The target is a macro domain-containing protein from Mucorales fungi.

Target sequence: MTFDFEEQHGSLFDSVSSSPSQPDGLVVCLGEDLRFGKGIASGFKQRYGNHQHHLQAQKRTVGQVVHVSASPSSKRHVFYLISRPKVYNRTNYADFEACLIQLRRATEQLGVWRLAVPQDFGTDGLQDKHIKDLLFKTFHGWQGKMVMYNDDSM

Its binding site is mostly loops, carrying the basic residues R35, K38 and R90, the glycines G37 and G39, a hydrophobic patch at V87 and Y88, and the acidic D124. A helix contributes S42 and K45.

The starting design is a helical minibinder of 80 residues: SFKLKKGEKLTDKQFQEIRRQIYEQAEKYESMGMSLKEFKKRMKKLKKKYKKKFKDHMNKKDRKQLNEIFDDLIDDYENQ

The two are predicted to dock like this:
Amino acid sequence: MTFDFEEQHGSLFDSVSSSPSQPDGLVVCLGEDLRFGKGIASGFKQRYGNHQHHLQAQKRTVGQVVHVSASPSSKRHVFYLISRPKVYNRTNYADFEACLIQLRRATEQLGVWRLAVPQDFGTDGLQDKHIKDLLFKTFHGWQGKMVMYNDDSM
Amino acid sequence: SFKLKKGEKLTDKQFQEIRRQIYEQAEKYESMGMSLKEFKKRMKKLKKKYKKKFKDHMNKKDRKQLNEIFDDLIDDYENQ
């Protein structure tokens, strides 16, 4: 079992959790090289900036999480899961799981109880079923809500 | 490096190796601290090298992805 998990269609960037009264978090995987590449991660760069000096100062390695505020006036947090060494590397399930453990810890420490995540977390090749298995394992008993956004634009 | 017969298309694995090589070379140029103008010049030359070498081995998707890789790298350097 369990935590409060929901799937929705649409863009996580337009998520209801942009409410000014409640902190929320958006999540995506990056490489340790902090390159956003293409796909959903590039949308994070376009909207929230690359934050290179701030992100680099956190000294993150694979299995760890980098956190920034979306803007100085926003209650929205952005969590970058360092799931692979380089943008061109594939993410493996063990490293992704380590990132999820650290993500949960970060949300609890920051008081963030609402997460919006993309369908594949911005990984390249991790399967949806196995991602969900890991989510239910690592977020078992988590008191917040996670909404996974499935991009169905064609 | 890998050998390709005339008309043979790159596999996904082969294209990913090319992608890795391009990122690796861009990292080397970036570490040199060159101007944006010089970086663009070197990246355009590198792009032409790969396009020439693999001209007959890329499908439409591969060519589009190759262009995107170089555009993204130039954009990343410009916005540092």

On the binder's first helix, R20 rests against target Y88, and Y23 against target R35, V87 and Y88, while E27 and E30 form salt bridges with target K86 and R35, respectively. On its third helix, E68 pairs with target K38, and D75 and D76 with target K45.

All structures and outcomes described here are computed, not measured. Each trial edits the incumbent, the best design so far, and is compared with it.

## Trial 1: N79S

N79S leaves predicted affinity about the same. Near the end of the binder's third helix, asparagine and serine alike only graze target N50, so little seems to depend on this side chain. The starting design remains the incumbent.

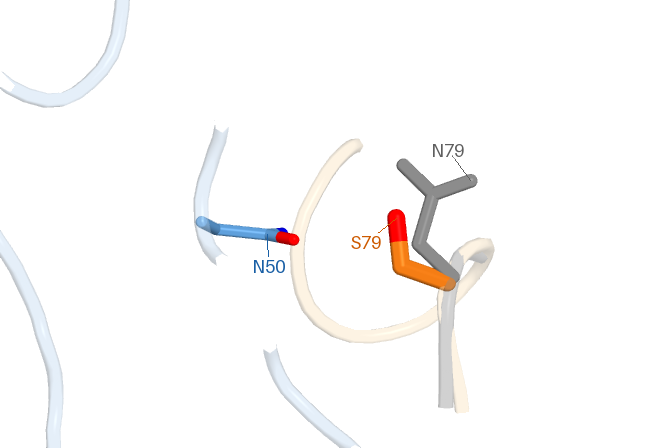
N79S beside target N50, with the old side chain gray, the new one orange and target residues blue. In every panel, a dashed line is a polar contact in that particular model; the text counts only contacts that most of the models share.

## Trial 2: Y23F/E68Q/D72Y

Y23F/E68Q/D72Y is a poorer predicted binder and is set aside. The edits remove a hydroxyl beside target R35, V87 and Y88, neutralize the partner of target K38, and put a ring near target G37. The variant cannot be placed reliably on the target, and no single edit can be blamed.

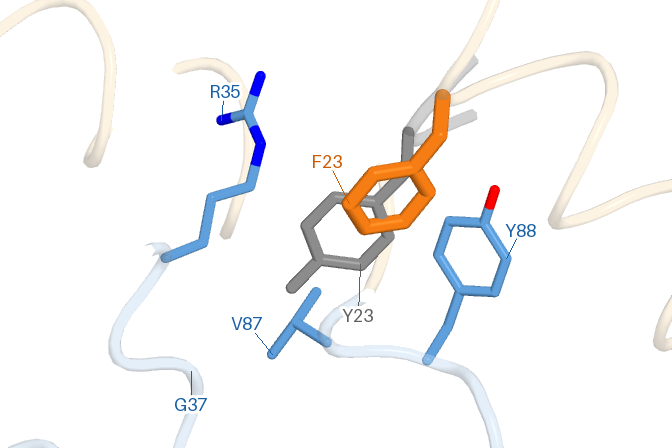
Y23F with target R35, G37, V87 and Y88.

## Trial 3: Q65D

With Q65D, the modelled interaction gets much stronger. The glutamine, on the third helix, scarcely reaches target K38. Aspartate lies against that lysine and forms a salt bridge with it, taking over from binder E68. Binder R19 also settles against K38, and binder Q16 gains a hydrogen bond to target D124. A well-placed negative charge probably helps seat both helices. This variant becomes the incumbent.

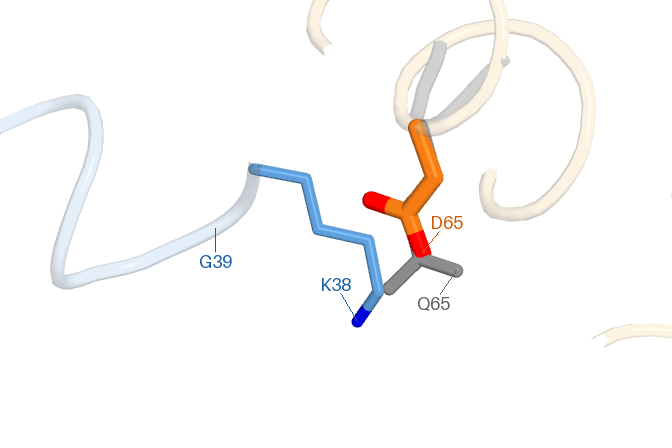
Q65D with target K38 and G39.

## Trial 4: Q21R

Q21R ranks about level with the incumbent. Neither side chain at this first-helix position keeps in contact with the target, which likely explains why the added charge matters so little. The edit is not kept.

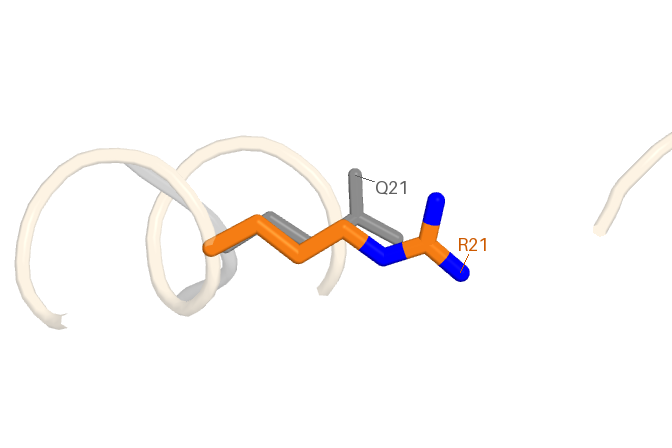
Q21R, with no target residue close enough to draw.

## Trial 5: D76I

Predicted affinity decreases sharply with D76I. In the incumbent, this third-helix aspartate forms salt bridges with target R35 and K45. Isoleucine can pair with neither, a plausible reason why the variant finds no dependable binding position. D76 stays.

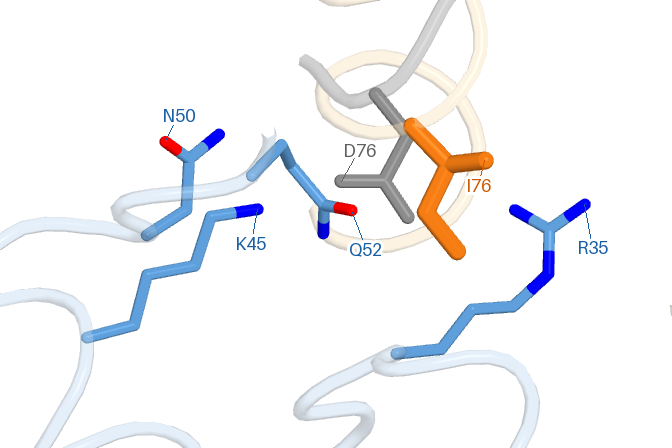
D76I laid onto the earlier design's pose, with target R35, K45, N50 and Q52.

## Trial 6: E27L/I69M/L73Y

E27L/I69M/L73Y ranks worse and is discarded. Leucine at 27 gives up the salt bridge to target K86, and methionine at 69 only brushes target G37 where isoleucine lay against target K38. Y73 does pack against target R35, and binder Y23 gains a hydrogen bond to target D33, but binder Q16 and R19 lose hold of target D124. The losses apparently outweigh the gains, though the edits cannot be judged separately.

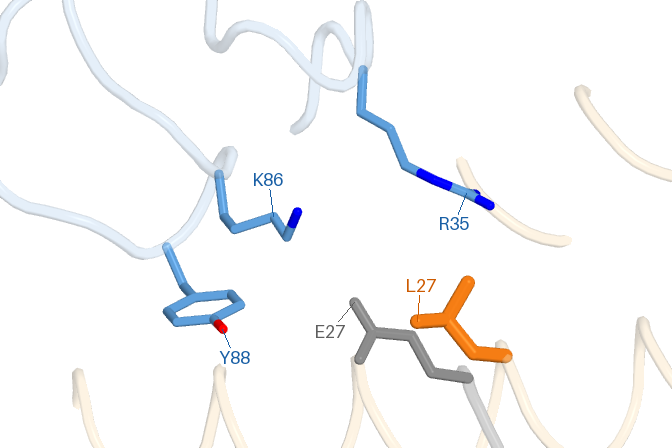
E27L with target R35, K86 and Y88.

## Trial 7: K9L/Q16N/D65R

K9L/Q16N/D65R is a much poorer predicted binder. Loop position 9 stays clear of the target, while N16 hydrogen-bonds to the backbone of target Y88 in place of Q16's bond to target D124. R65 loses the aspartate's grip on target K38, and the binder shifts. Charge reversal beside a lysine is the likeliest cause, although it is not tested alone. The incumbent stands.

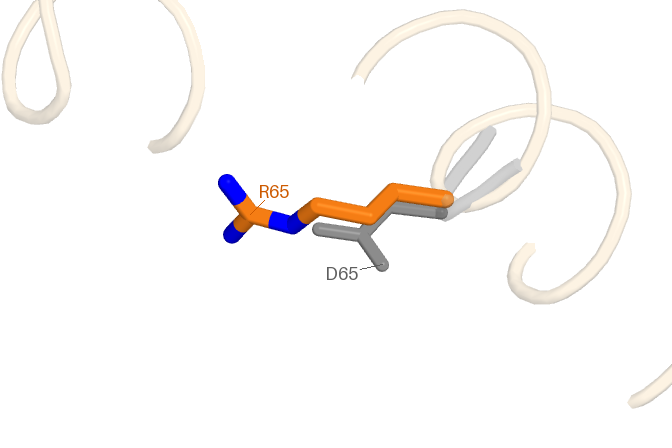
D65R, with the old binder laid onto the new pose and no target residue close enough to draw.

## Trial 8: R19M

Predicted affinity increases with R19M. The first-helix arginine forms a salt bridge with target D124 and touches target Y88, but it also presses a positive charge against target K38. Methionine keeps the packing on K38 and Y88 and extends it to target V87.

Relief of repulsion and a better hydrophobic fit seem to outweigh the lost salt bridge, along with the loss of binder Q16's bond to target D124 and binder E27's to target K86. The new incumbent carries Q65D/R19M.

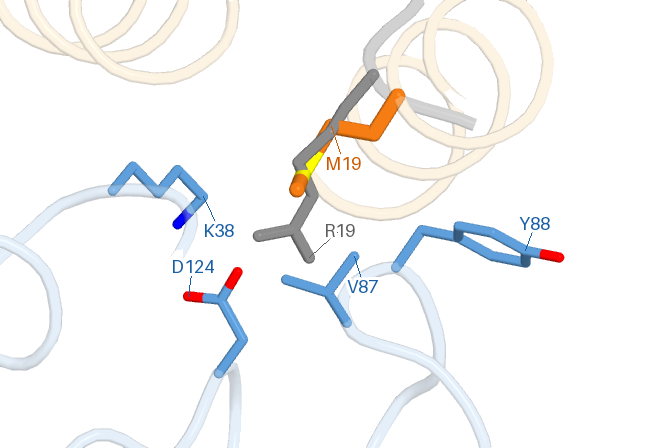
R19M with target K38, V87, Y88 and D124.

## Trial 9: S1N

S1N makes no appreciable difference to the modelled interaction. The binder's first residue sits in a loop and has no lasting target contact as either serine or asparagine. The incumbent is unchanged.

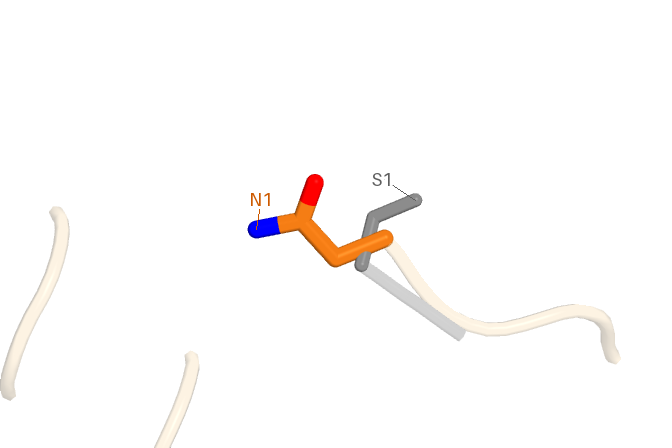
S1N, with no target residue close enough to draw.

## Trial 10: D76N

The modelled interaction gets weaker with D76N. Asparagine is close to aspartate in size but uncharged, and the salt bridges to target R35 and K45 give way to glancing contact with target R35 and N50. Binder D72 also loses a backbone hydrogen bond with K45. This near match in shape suggests that the charge itself matters, and D76 is retained.

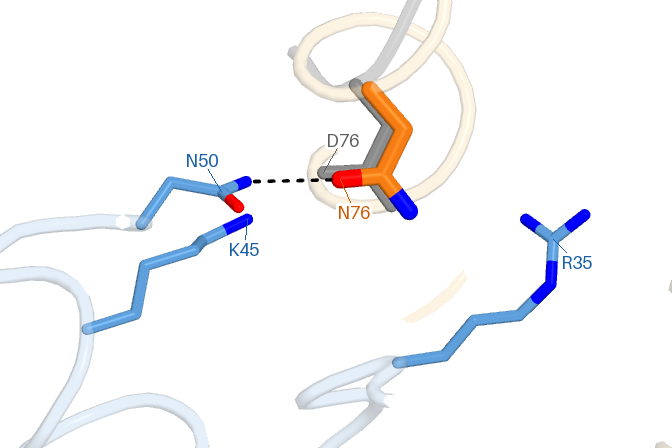
D76N with target R35, K45 and N50.

## Trial 11: D76I

D76I, now tried alongside M19, again ranks far worse and is rejected. The salt bridges to target R35 and K45 are forfeited, and no reliable pose emerges. Isoleucine costs more than asparagine, perhaps because it lacks polarity as well as charge.

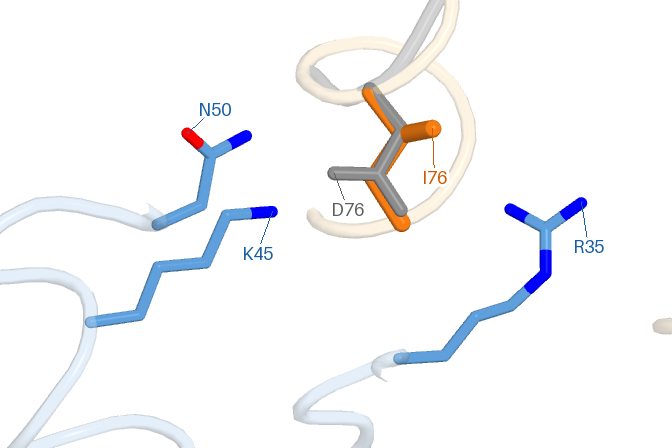
D76I laid onto the earlier design's pose, with target R35, K45 and N50.

## Trial 12: Y23F

Y23F on its own is a far poorer predicted binder. Phenylalanine touches the same target residues as tyrosine: R35, V87 and Y88. Nearby, binder F15 loses contact with target K38 and binder M19 with target V87, while binder D12 gains a salt bridge to target R90. The hydroxyl may help position the first helix, but the contacts do not explain so large a drop. Y23 stays.

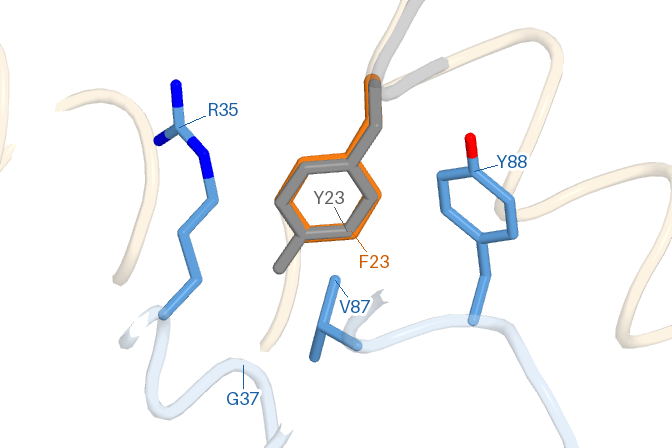
Y23F with target R35, G37, V87 and Y88.

## Trial 13: E68D

Predicted affinity holds roughly steady with E68D. Both acids lie against target K38 and hydrogen-bond to the backbone of target G39, so the shorter side chain appears to do the same job. The incumbent keeps E68.

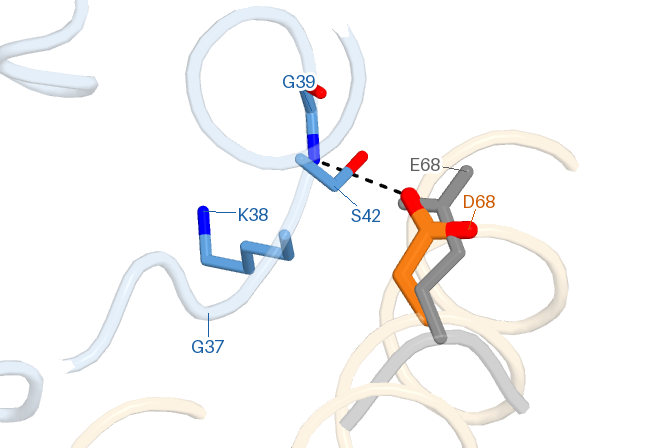
E68D with target G37, K38, G39 and S42.

## Trial 14: R20Y

R20Y makes the modelled interaction much weaker. The first-helix arginine lies against the ring of target Y88, an arrangement that suits a long, flexible, positive side chain. A stiffer, neutral tyrosine may be unable to copy it, though the variant's pose is too uncertain to tell. The edit is dropped.

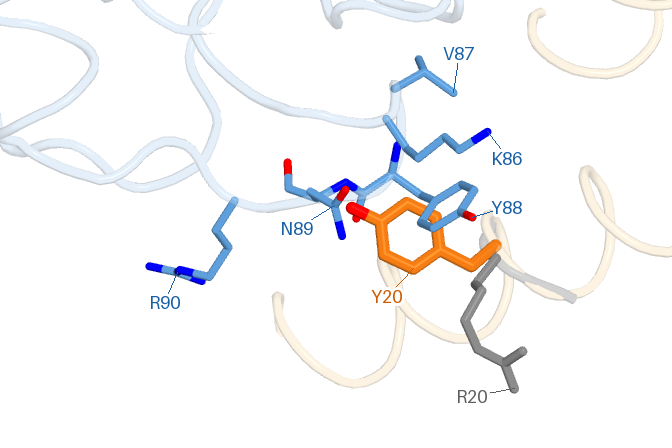
R20Y laid onto the earlier design's pose, with target K86, V87, Y88, N89 and R90.

## Trial 15: D72Y

D72Y ranks far below the incumbent and is not kept. The third-helix aspartate fits against target G37, hydrogen-bonds to its backbone and forms a salt bridge with target K45. Tyrosine trades the polar bonds for packing on target R35, G37, K38 and V87. The binder shifts, and its M19 leaves K38 and V87. The ring is probably too bulky for this spot: touching more residues need not mean fitting better.

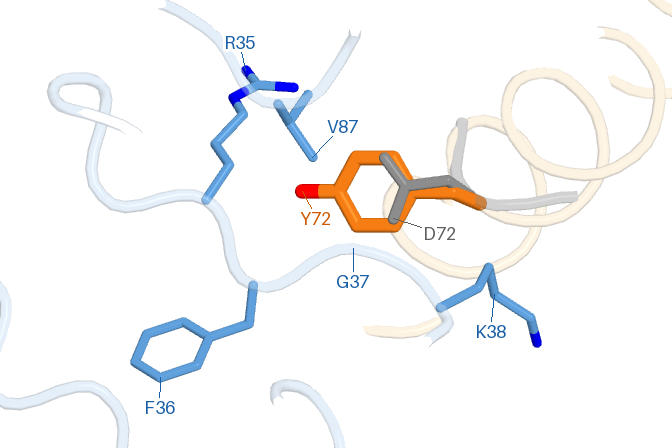
D72Y with target R35, F36, G37, K38 and V87.

## Trial 16: R20K/Y29W/D76I

With R20K/Y29W/D76I, predicted affinity decreases steeply. K20 still rests on target Y88, and position 29 remains out of contact. I76 packs against target R35 and G37 in place of the salt bridges to target R35 and K45, and the binder moves off its earlier pose. The earlier trials make D76I the main suspect, leaving the other edits unresolved. None is carried forward.

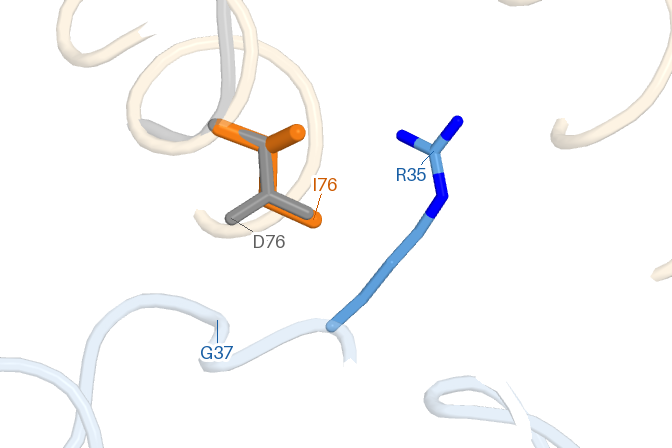
D76I with target R35 and G37.

## Trial 17: D12P/Q16R/M32E

D12P/Q16R/M32E is a better predicted binder and becomes the incumbent. All three edits lie on the first helix. Proline at 12 removes a faint contact with target R90, and position 32 touches the target neither before nor after. R16 packs against R90 as glutamine did, now with like charges close together. These contacts do not account for the gain, and no one edit can take the credit.

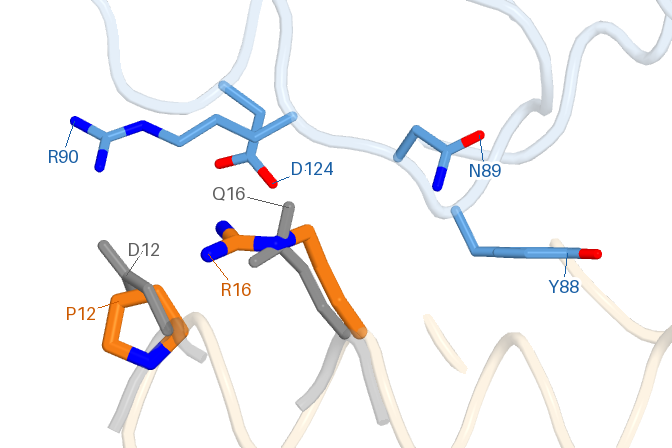
Q16R and D12P with target Y88, N89, R90 and D124.

## What the target wants

The best design overall carries D12P/Q16R/R19M/M32E/Q65D. It has a confidently modelled interface and is a far better predicted binder than the start.

Final sequence: SFKLKKGEKLTPKQFREIMRQIYEQAEKYESEGMSLKEFKKRMKKLKKKYKKKFKDHMNKKDRKDLNEIFDDLIDDYENQ

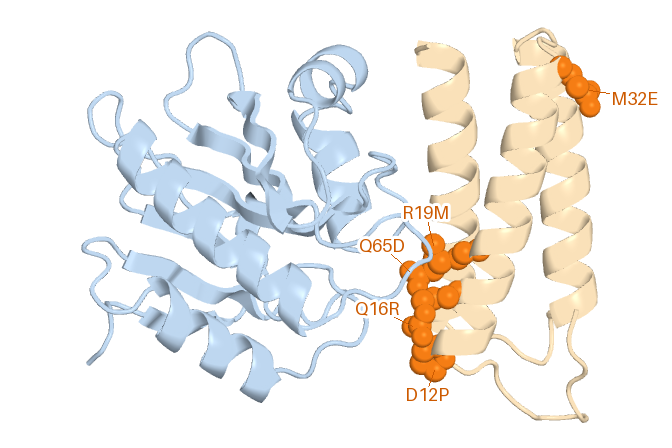
The final complex, with the target pale blue, the binder pale orange and side chains that differ from the start as orange spheres.

The predictions favor an acidic third helix facing the target's basic residues. Binder D65 pairs with target K38, D72 and D75 with target K45, and D76 with target R35 and K45. Position 68 accepts either acid beside the backbone of target G39, while position 72 appears to need a small one against target G37.

On the first helix, they favor methionine over arginine at 19, between target K38, V87 and Y88. They also favor keeping tyrosine, with its hydroxyl, at 23 and arginine at 20 against target Y88. Binder F15 and I69 flank target K38 and binder E30 pairs with target R35, though none is tested alone.

The changes to avoid, by these predictions, are neutralizing D76, putting tyrosine at 20 or 72, putting phenylalanine at 23, and probably reversing the charge at 65. The substitutions tried at peripheral positions 1, 21 and 79 make little difference.